# An antibody Fv against a Clostridium MazG domain

The target is a Clostridium NTP pyrophosphohydrolase containing a putative MazG catalytic core, and this sequence may be just one domain of it. The site is a mostly helical surface with a short connecting loop.

Target sequence: MLNKEQIKQCKWIIECNGIKLQKFVAVEELAELQQAISKYQREPTIFNIDSIAKEMADVYIILEELKLIYSICNAEIETEIAYKIKRELKRIEDKNSSDTKGE

Starting Fv: VH: QVQLLQGGAGLLKPSETLSLTCAVYGGSVSDYHWSWIRQPPGKGLEWIGEILPTGSTDYNPSLESRISISVDTSKNQVFLRVRFVTAADTAVYFCSGTEYRPPFRFALDIWGQGTMVTVSS VL: DIVMTQSPLSLPVTPGEPASISCRSSQSLVFQVNKRNIVWYLQKPGQAPHLLIYLGSNLYSGVPGRFSGSGSGTDFTLKISRVEVEDVGVYYCMQHAVDTITFGQGTKLEIK

A model of the two together, with the target as the first chain:
């Protein structure tokens, strides 16, 4: 997640550009990351992997802006992250145990 | 049911450090979001800060430089420290929490009994 | 940041009569408090606060059905359809729309 100063700067960006514009920008940045991933799959060059990193940075920024715009606090997101990771690790453990027993 | 039992010093001199404990019974401290809230005599509630099971904290900006909230999983306790206290820190202090599970509802349904803290002038 | 303003601050009521408590959020150019971000508490005399309503309108387990919550825009309301003597105390709204939590000033409900 962004640091406290970067979060303040995101608030300023939203204040300057307005909520409506920044919602559209968020949709654009998500699409640009999708494009960068697809392009790297077709052409795995250093330039194209650098593009993925650049678009990932834009996505980090717009995710923070979406939190502010939709009034979603850190605790709500962190709780979901912890649960989803725990669930996936449990699914992996169950698969490994089932494969071992099935043999 | 989860129950909270508060402890710690109740009478302090200016510039001392306030140290409060909140012991958790009937559940694991690691399964809950915890907050500290205070109430000066005859006044309203003021949120001090919070701690998640991940160790992530958020503090009231007006108090941030003086506040530390921590958890000790081995003792199953939540702690509050407030540095450089003044008479303005005189209040009843509550620990409070809610289950840390999605979808997270910031709905503090578990409360300690409160600890009266007096800072002499 | 976000200021929550309650009214009235003092609410004398006759048992059996309805009561209504208002909570209003300050406005922001960046974000807005929604009903989902509102929690209501009652602090009875000599006790810690206890949870009444979350998500602005959802009754917490064990809370009597005479309590209800509503809201839209920046205005949020807690209502008691028929006040009982045990409802005496101070009512607080709380917002969690941002990472810092704020309470309203409280509304003292007391029997005439």
């Amino acid at each position: 997640m962004l640091n406290k100063e970067q979060i303040k700067q995101c608030k300023w960006i939203i204040e300057c550009n307005g909520i409506k514009l920044q919602k559209f920008v968020a949709v654009e940045e998500l699409a640009e990351l999708q494009q960068a991933i697809s392009k790297y799959q077709r052409e795995p060059t250093i330039f194209n992997i650098d593009s993925i990193a650049k678009e990932m940075a834009d996505v980090y920024i717009i995710l923070e802006e979406l939190k502010l715009i939709y009034s979603i606090c850190n605790a709500e997101i962190e709780t979901e992250i912890a649960y989803k990771i725990k669930r996936e690790l449990k699914r992996i453990e169950d698969k490994n145990s089932s494969d071992t027993k099935g043999e | 049911q989860v129950q909270l039992l508060q402890g710690g010093a109740g009478l302090l001199k200016p510039s001392e450090t306030l140290s409060l404990t909140c012991a958790v019974y009937g559940g694991s401290v690691s399964d809950y979001h915890w907050s500290w809230i205070r109430q000066p005599p005859g006044k309203g509630l003021e949120w001090i800060g919070e701690i998640l099971p991940t160790g992530s904290t958020d503090y009231n900006p007006s108090l941030e430089s003086r506040i530390s909230i921590s958890v000790d999983t081995s003792k199953n306790q939540v702690f509050l420290r407030v540095r450089f206290v003044t008479a303005a820190d005189t209040a009843v202090y509550f620990c409070s929490g809610t289950e840390y599970r999605p979808p997270f509802r910031f709905a503090l349904d578990i409360w300690g009994q409160g600890t009266m803290v007096t800072v002499s002038s | 940041d976000i200021v929550m303003t309650q009214s009235p601050l003092s609410l004398p009521v006759t048992p059996g009569e309805p009561a209504s408590i208002s909570c209003r959020s300050s406005q922001s150019l960046v974000f807005q408090v929604n009903k989902r971000n509102i929690v209501w508490y009652l602090q009875k005399p000599g006790q810690a606060p206890h949870l009444l309503i979350y998500l602005g309108s959802n009754l917490y387990s064990g809370v009597p059905g005479r309590f209800s919550g509503s809201g839209s825009g920046t205005d949020f309301t807690l209502k008691i359809s028929r006040v009982e003597v045990e409802d005496v105390g101070v009512y607080y709204c709380m917002q969690h729309a941002v990472d810092t939590i704020t309470f309203g000033q409280g509304t003292k409900l007391e029997i005439k």

Numbering runs sequentially along each chain. H: and L: mark the binder's heavy and light chains, and unprefixed residues belong to the target. All structures are computed, and every effect on binding comes from calculation rather than experiment.

## The heavy-chain loops and CDR-L3

The first candidate changes T to S at position H:54, F to L at H:106 and H to R at L:96. Their original contacts are unknown, because the starting Fv cannot be placed reliably on the target. This variant is predicted to bind more tightly than the start and becomes the current lead.

H:S54 hydrogen-bonds to E78, H:L106 rests against E76, and L:R96 lies against C73. A small hydroxyl is a natural partner for a carboxylate, but the credit belongs to the mutations as a group.

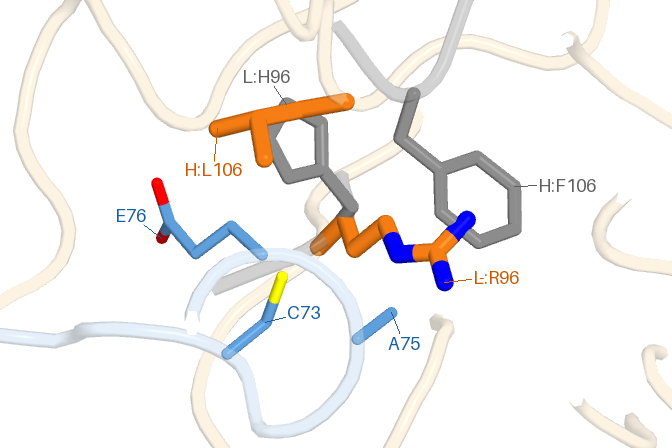
H to R at L:96 and F to L at H:106 near C73, A75 and E76, with old side chains gray, new ones orange and target residues blue. The close-ups each come from a single predicted structure, whose polar contacts are dashed; some don't hold up in repeat predictions, and the text doesn't count them.

Next come P to L at H:53, which has no consistent contact, and L to V at H:106, which rests on E76. The computed verdict is improved binding, so both are carried forward.

H:L53 makes a backbone hydrogen bond to E78, as does H:S54, while H:H33 bonds to the A75 backbone and H:L52 settles against N74. H:V106 has no steady partner, and H:Y100 lets go of E78 and T79. Proline lacks an amide hydrogen, so replacing it plausibly lets CDR-H2 engage E78, though that mutation is not tested alone.

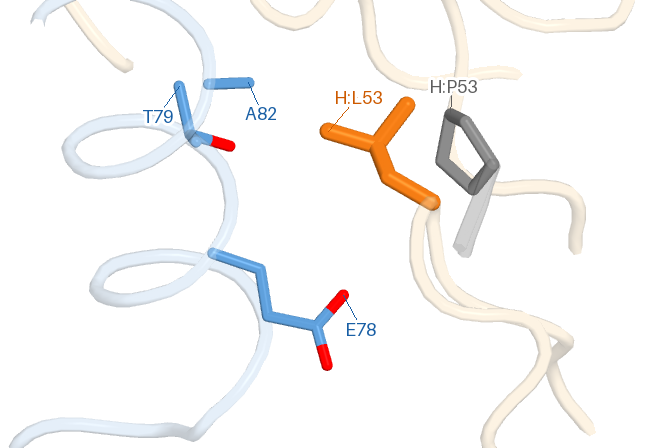
P to L at H:53, with E78, T79 and A82.

Another candidate combines F to W at H:104, R to H at L:36 and N to H at L:37. In the lead, H:F104 covers A75, E76 and T79, L:R36 forms a salt bridge with E76, and L:N37 bonds to the S71 backbone. With these mutations included, the binder is expected to underperform the current lead.

H:W104 only grazes E80, and L:H36 loses the salt bridge. L:H37 keeps the S71 bond and adds one to E76, which apparently cannot offset the lost packing and charge pairing.

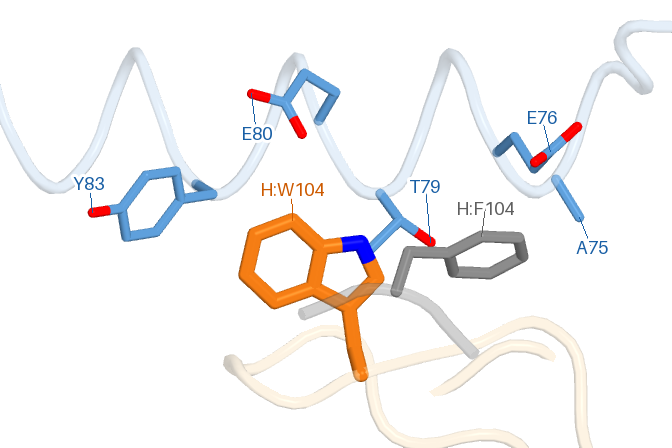
F to W at H:104, with A75, E76, T79, E80 and Y83.

## CDR-L1 beside L68 and S71

The next mutation is F to T at L:31, where the ring only brushes L68 and S71. Set against the current lead, this variant is a stronger predicted binder and takes its place.

L:T31 hydrogen-bonds to the L68 backbone and fits against S71, and L:R36 gains a bond to the S71 backbone. The likely lesson is that exposed backbone suits a short hydroxyl side chain better than a ring with no hydrogen-bonding group.

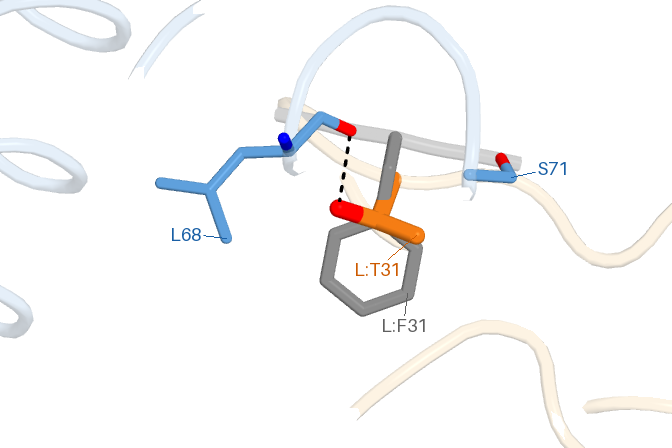
F to T at L:31, with L68 and S71.

## Around N74 to E78

H:P103 has no regular contact with the target, and this candidate changes P to R there. In the modelled complex, it binds about as favorably as the current lead, which stays.

The arginine finds no partner either, although H:V106 picks up A75. A charge probably adds little with nothing in reach.

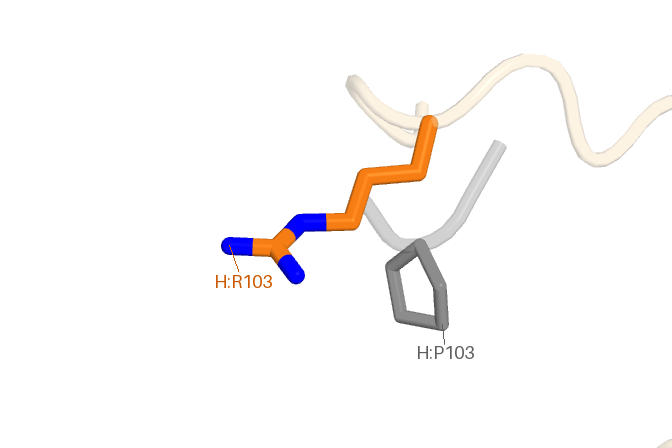
P to R at H:103, with the old binder laid onto the new pose and no target residue close enough to draw.

Now take L to I at H:52, P to S at H:102 and R to L at L:96. H:L52 nestles against N74, A75 and E78, H:P102 leans on Y83, and L:R96 skims C73 and A75. With these in place, predicted binding is far weaker than for the current lead.

No dependable pose emerges, so there are no new contacts to inspect. Different branching at H:52, a looser CDR-H3 or the lost charge could each contribute.

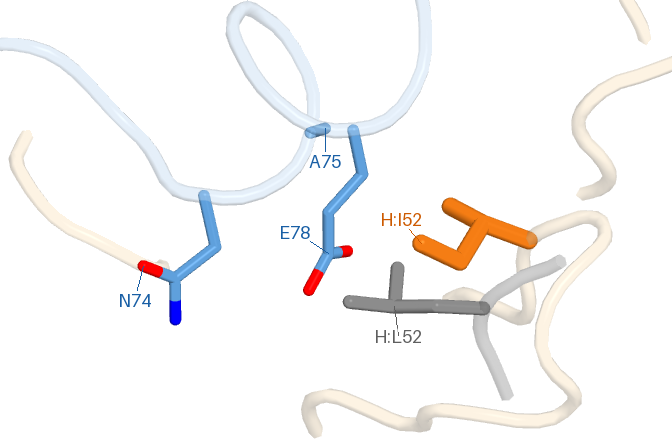
L to I at H:52, with N74, A75 and E78.

The following candidate has L to K at H:53, S to D at H:56 and D to P at L:99. H:L53 bonds to E78 through its backbone, and H:S56 just reaches that residue. L:D99 forms a salt bridge with K67 and both touches and hydrogen-bonds to N74. The variant is predicted to bind much less tightly than the current lead.

Its placement is again uncertain. Proline cannot reproduce the aspartate's polar bonds, and a new carboxylate near E78 may be repelled, but these effects cannot be separated.

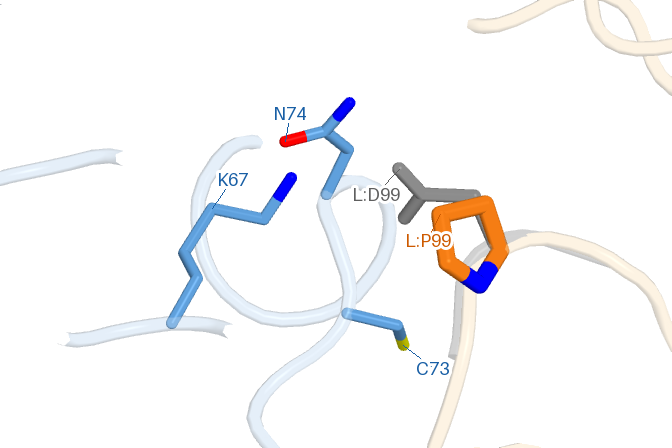
D to P at L:99, with the variant laid onto the earlier design's pose near K67, C73 and N74.

Then come V to Y at H:106, in light contact with E76, and A to L at L:97, which grazes S71, I72 and C73. The computed verdict is sharply reduced binding.

H:Y106 lies against E76 and hydrogen-bonds to it, while L:L97 presses on S71. These contacts look useful and do not explain the drop. One guess is that the extra bulk fits poorly.

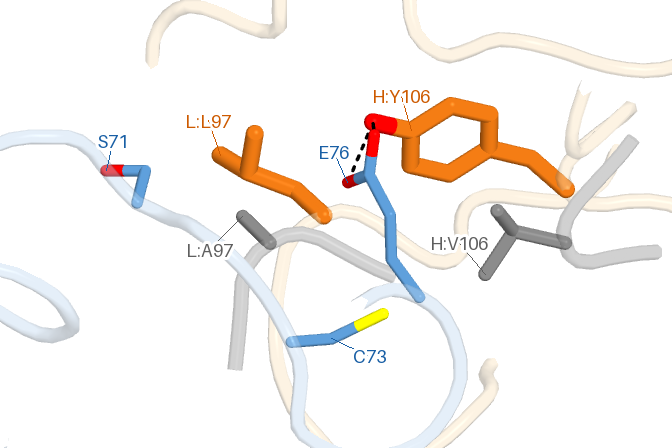
V to Y at H:106 and A to L at L:97, with S71, C73 and E76.

## CDR-H3 along T79 to K86

This candidate changes Y to T at H:100. In the current lead, the tyrosine stretches across T79, A82, Y83 and K86 and hydrogen-bonds to K86. With threonine included, the binder is expected to outbind that design, and it becomes the new lead.

H:T100 touches only T79, and L:R36 loses its bond to the S71 backbone. The contacts do not account for the gain, though a smaller residue may let the loop sit more comfortably.

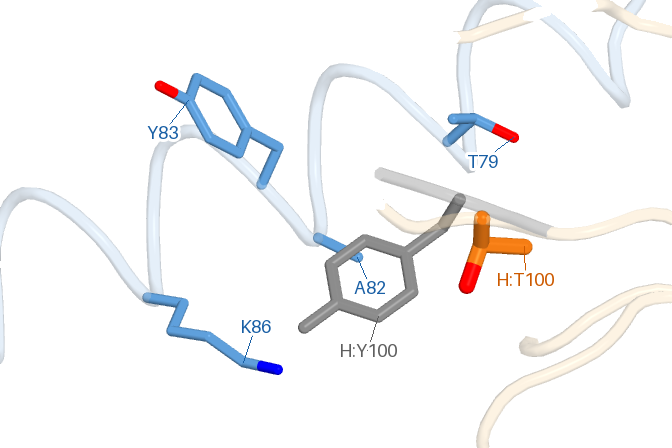
Y to T at H:100, with T79, A82, Y83 and K86.

Next, T to Y at H:100 and T to F at L:31 restore earlier residues, alongside R to K at L:36. The lead uses these positions for T79, for L68 and S71, and for the E76 salt bridge, respectively. Against the current lead, this is a much weaker predicted binder.

H:Y100 regains its broad contact, but L:F31 loses the L68 hydrogen bond. L:K36 bonds to the backbone of Y70 and S71 instead of pairing with E76. H:F104 also leaves Y83, and L:V30 leaves L68. The result agrees with the earlier preference for both threonines, leaving the lysine's share unknown.

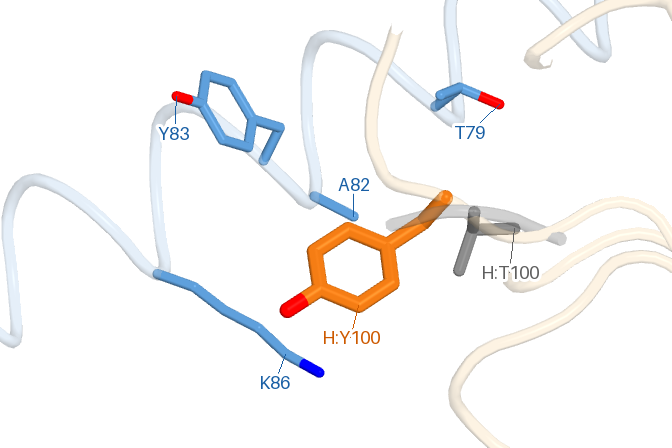
T to Y at H:100, with T79, A82, Y83 and K86.

## CDR-L1 and its neighbors

Here the mutations are T to I at L:31 and N to D at L:37, whose original side chains bond to the backbone of L68 and S71, respectively. In the modelled complex, this variant binds far less favorably than the current lead.

L:I31 only brushes K11, L68 and S71, and L:D37 hardly reaches S71. Both replacements keep a similar shape but lack a side-chain hydrogen-bond donor, which probably matters against backbone carbonyls.

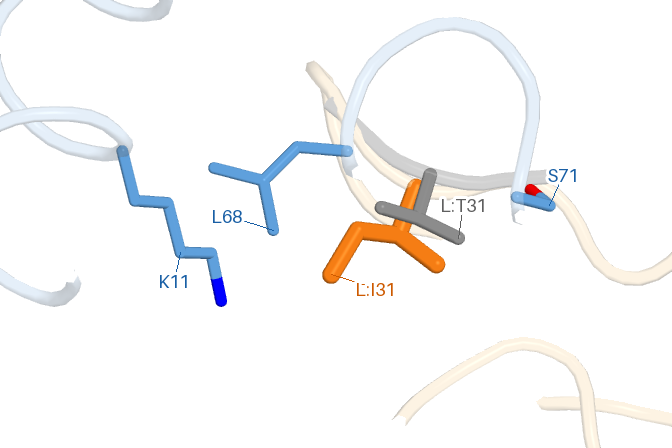
T to I at L:31, with K11, L68 and S71.

Another combination is T to I at H:100, T to K at L:31 and R to K at L:96. The old residues sit on T79, engage L68 and S71, and skim C73 and A75, in that order. With these in place, computed binding is much weaker than for the current lead.

H:I100 still meets T79 and L:K96 rests on C73, but L:K31 has no steady contact. H:F104 shifts from E80 and Y83 toward C73, A75 and E76. Lysine can donate hydrogen bonds but may be too long for L:31, although the other mutations could share the blame.

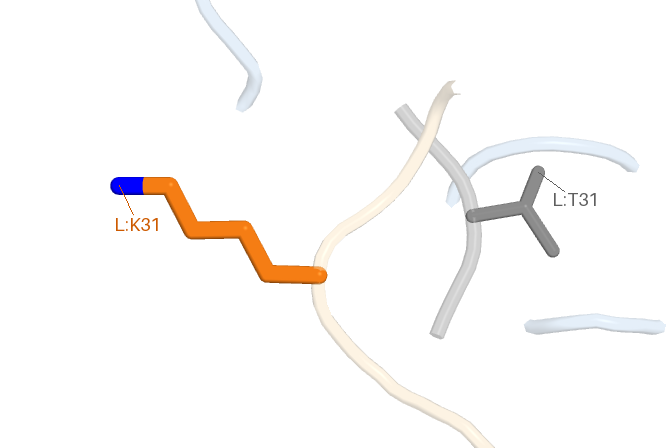
T to K at L:31, with the old binder laid onto the new pose and no target residue close enough to draw.

The next candidate changes only R to L at L:36, the salt-bridge partner of E76. It is predicted to bind far less tightly than the current lead.

The leucine finds no partner, and neighboring L:K35 pairs with E76 instead. Meanwhile, L:V30 loses I14 and E15, and L:T31 loses its L68 bond. This suggests that arginine positions the loop as well as supplying charge, consistent with histidine and lysine also failing to keep the bridge.

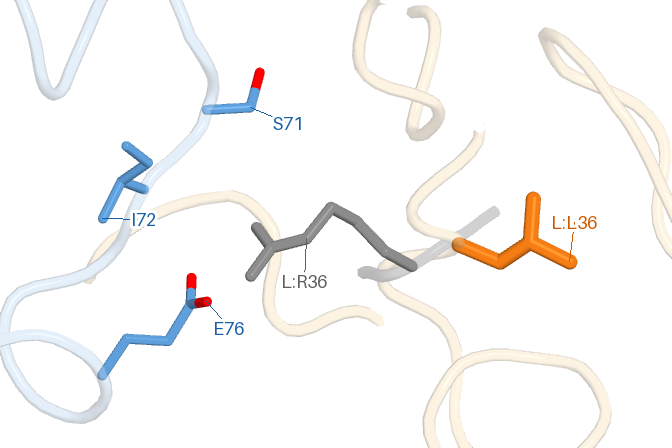
R to L at L:36, with S71, I72 and E76.

Now consider S to D at H:54, T to I at L:31 and V to K at L:33. H:S54 holds E78 through both backbone and side chain, L:T31 engages L68 and S71, and L:V33 grazes S71. The computed verdict is greatly reduced binding.

The complex has no trustworthy pose. Aspartate would put negative charge beside E78 and isoleucine removes the L:31 hydroxyl, so both are plausible contributors.

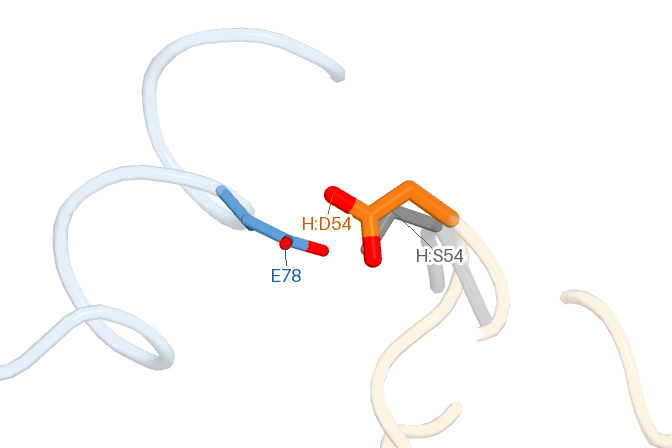
S to D at H:54, with the variant laid onto the earlier design's pose beside E78.

A further candidate changes L to Y at L:29, which lightly touches I19. With tyrosine included, the binder is expected to fall well short of the current lead.

The ring merely skims I14, E15 and I19. L:Q32 gains hydrogen bonds to K23 and I69, but H:F104 loses E80 and Y83, and H:V106 loses E76. Extra bulk at this edge may tilt the Fv and loosen the heavy chain's hold.

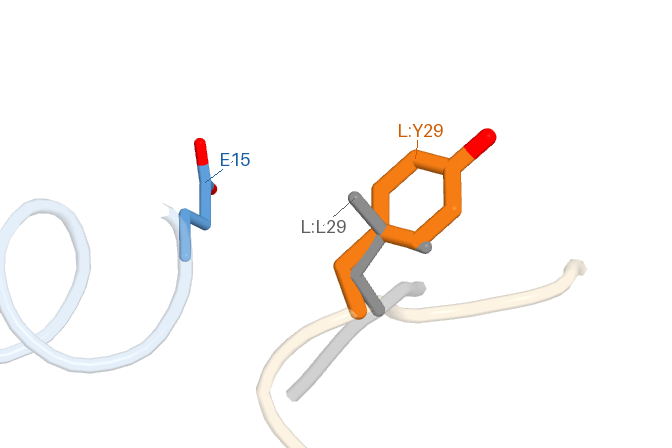
L to Y at L:29, with E15.

## What the target asks of a binder

The best design is the lead produced by Y to T at H:100. It carries H:L53, H:S54, H:T100, H:V106, L:T31 and L:R96, has a confidently modelled interface, and is predicted to bind far better than the start.

Final Fv: VH: QVQLLQGGAGLLKPSETLSLTCAVYGGSVSDYHWSWIRQPPGKGLEWIGEILLSGSTDYNPSLESRISISVDTSKNQVFLRVRFVTAADTAVYFCSGTETRPPFRVALDIWGQGTMVTVSS VL: DIVMTQSPLSLPVTPGEPASISCRSSQSLVTQVNKRNIVWYLQKPGQAPHLLIYLGSNLYSGVPGRFSGSGSGTDFTLKISRVEVEDVGVYYCMQRAVDTITFGQGTKLEIK

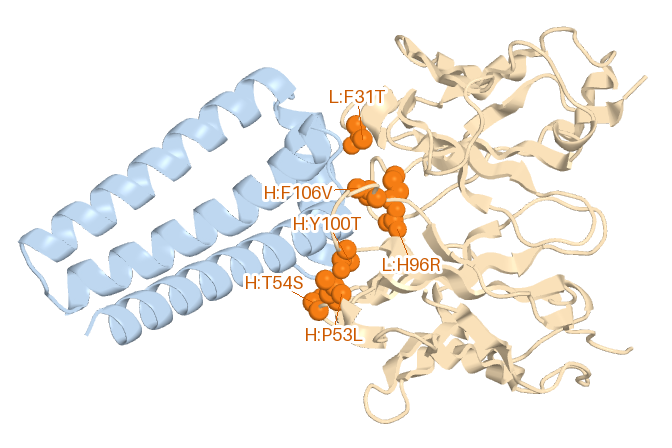
The whole final complex, with the target pale blue, the binder pale orange and side chains that differ from the start as orange spheres.

The predictions favor short hydrogen-bond donors facing the target's backbone, with L:T31 at L68 and L:N37 at S71, and a long positive side chain, L:R36, at E76. CDR-H2 holds E78 through the H:L53 backbone and the small, polar H:S54. Other polar anchors are H:H33 at A75 and T79, H:D58 at K4, and L:D99 at K67 and N74, despite its closeness to like-charged E64.

Nonpolar contact comes from H:L52 near A75, H:P102 at Y83, H:F104 across T79, E80 and Y83, and L:V30 at I14, E15 and L68. At H:100, compact threonine is favored over tyrosine.

Single mutations argue against leucine at L:36, tyrosine at L:29 and phenylalanine at L:31. Combined mutations suggest, less firmly, avoiding acids beside E78, proline at L:99, and extra bulk at H:104, H:106 or L:97. In these predictions, well-placed polar groups and a comfortable fit tend to matter more than broader contact.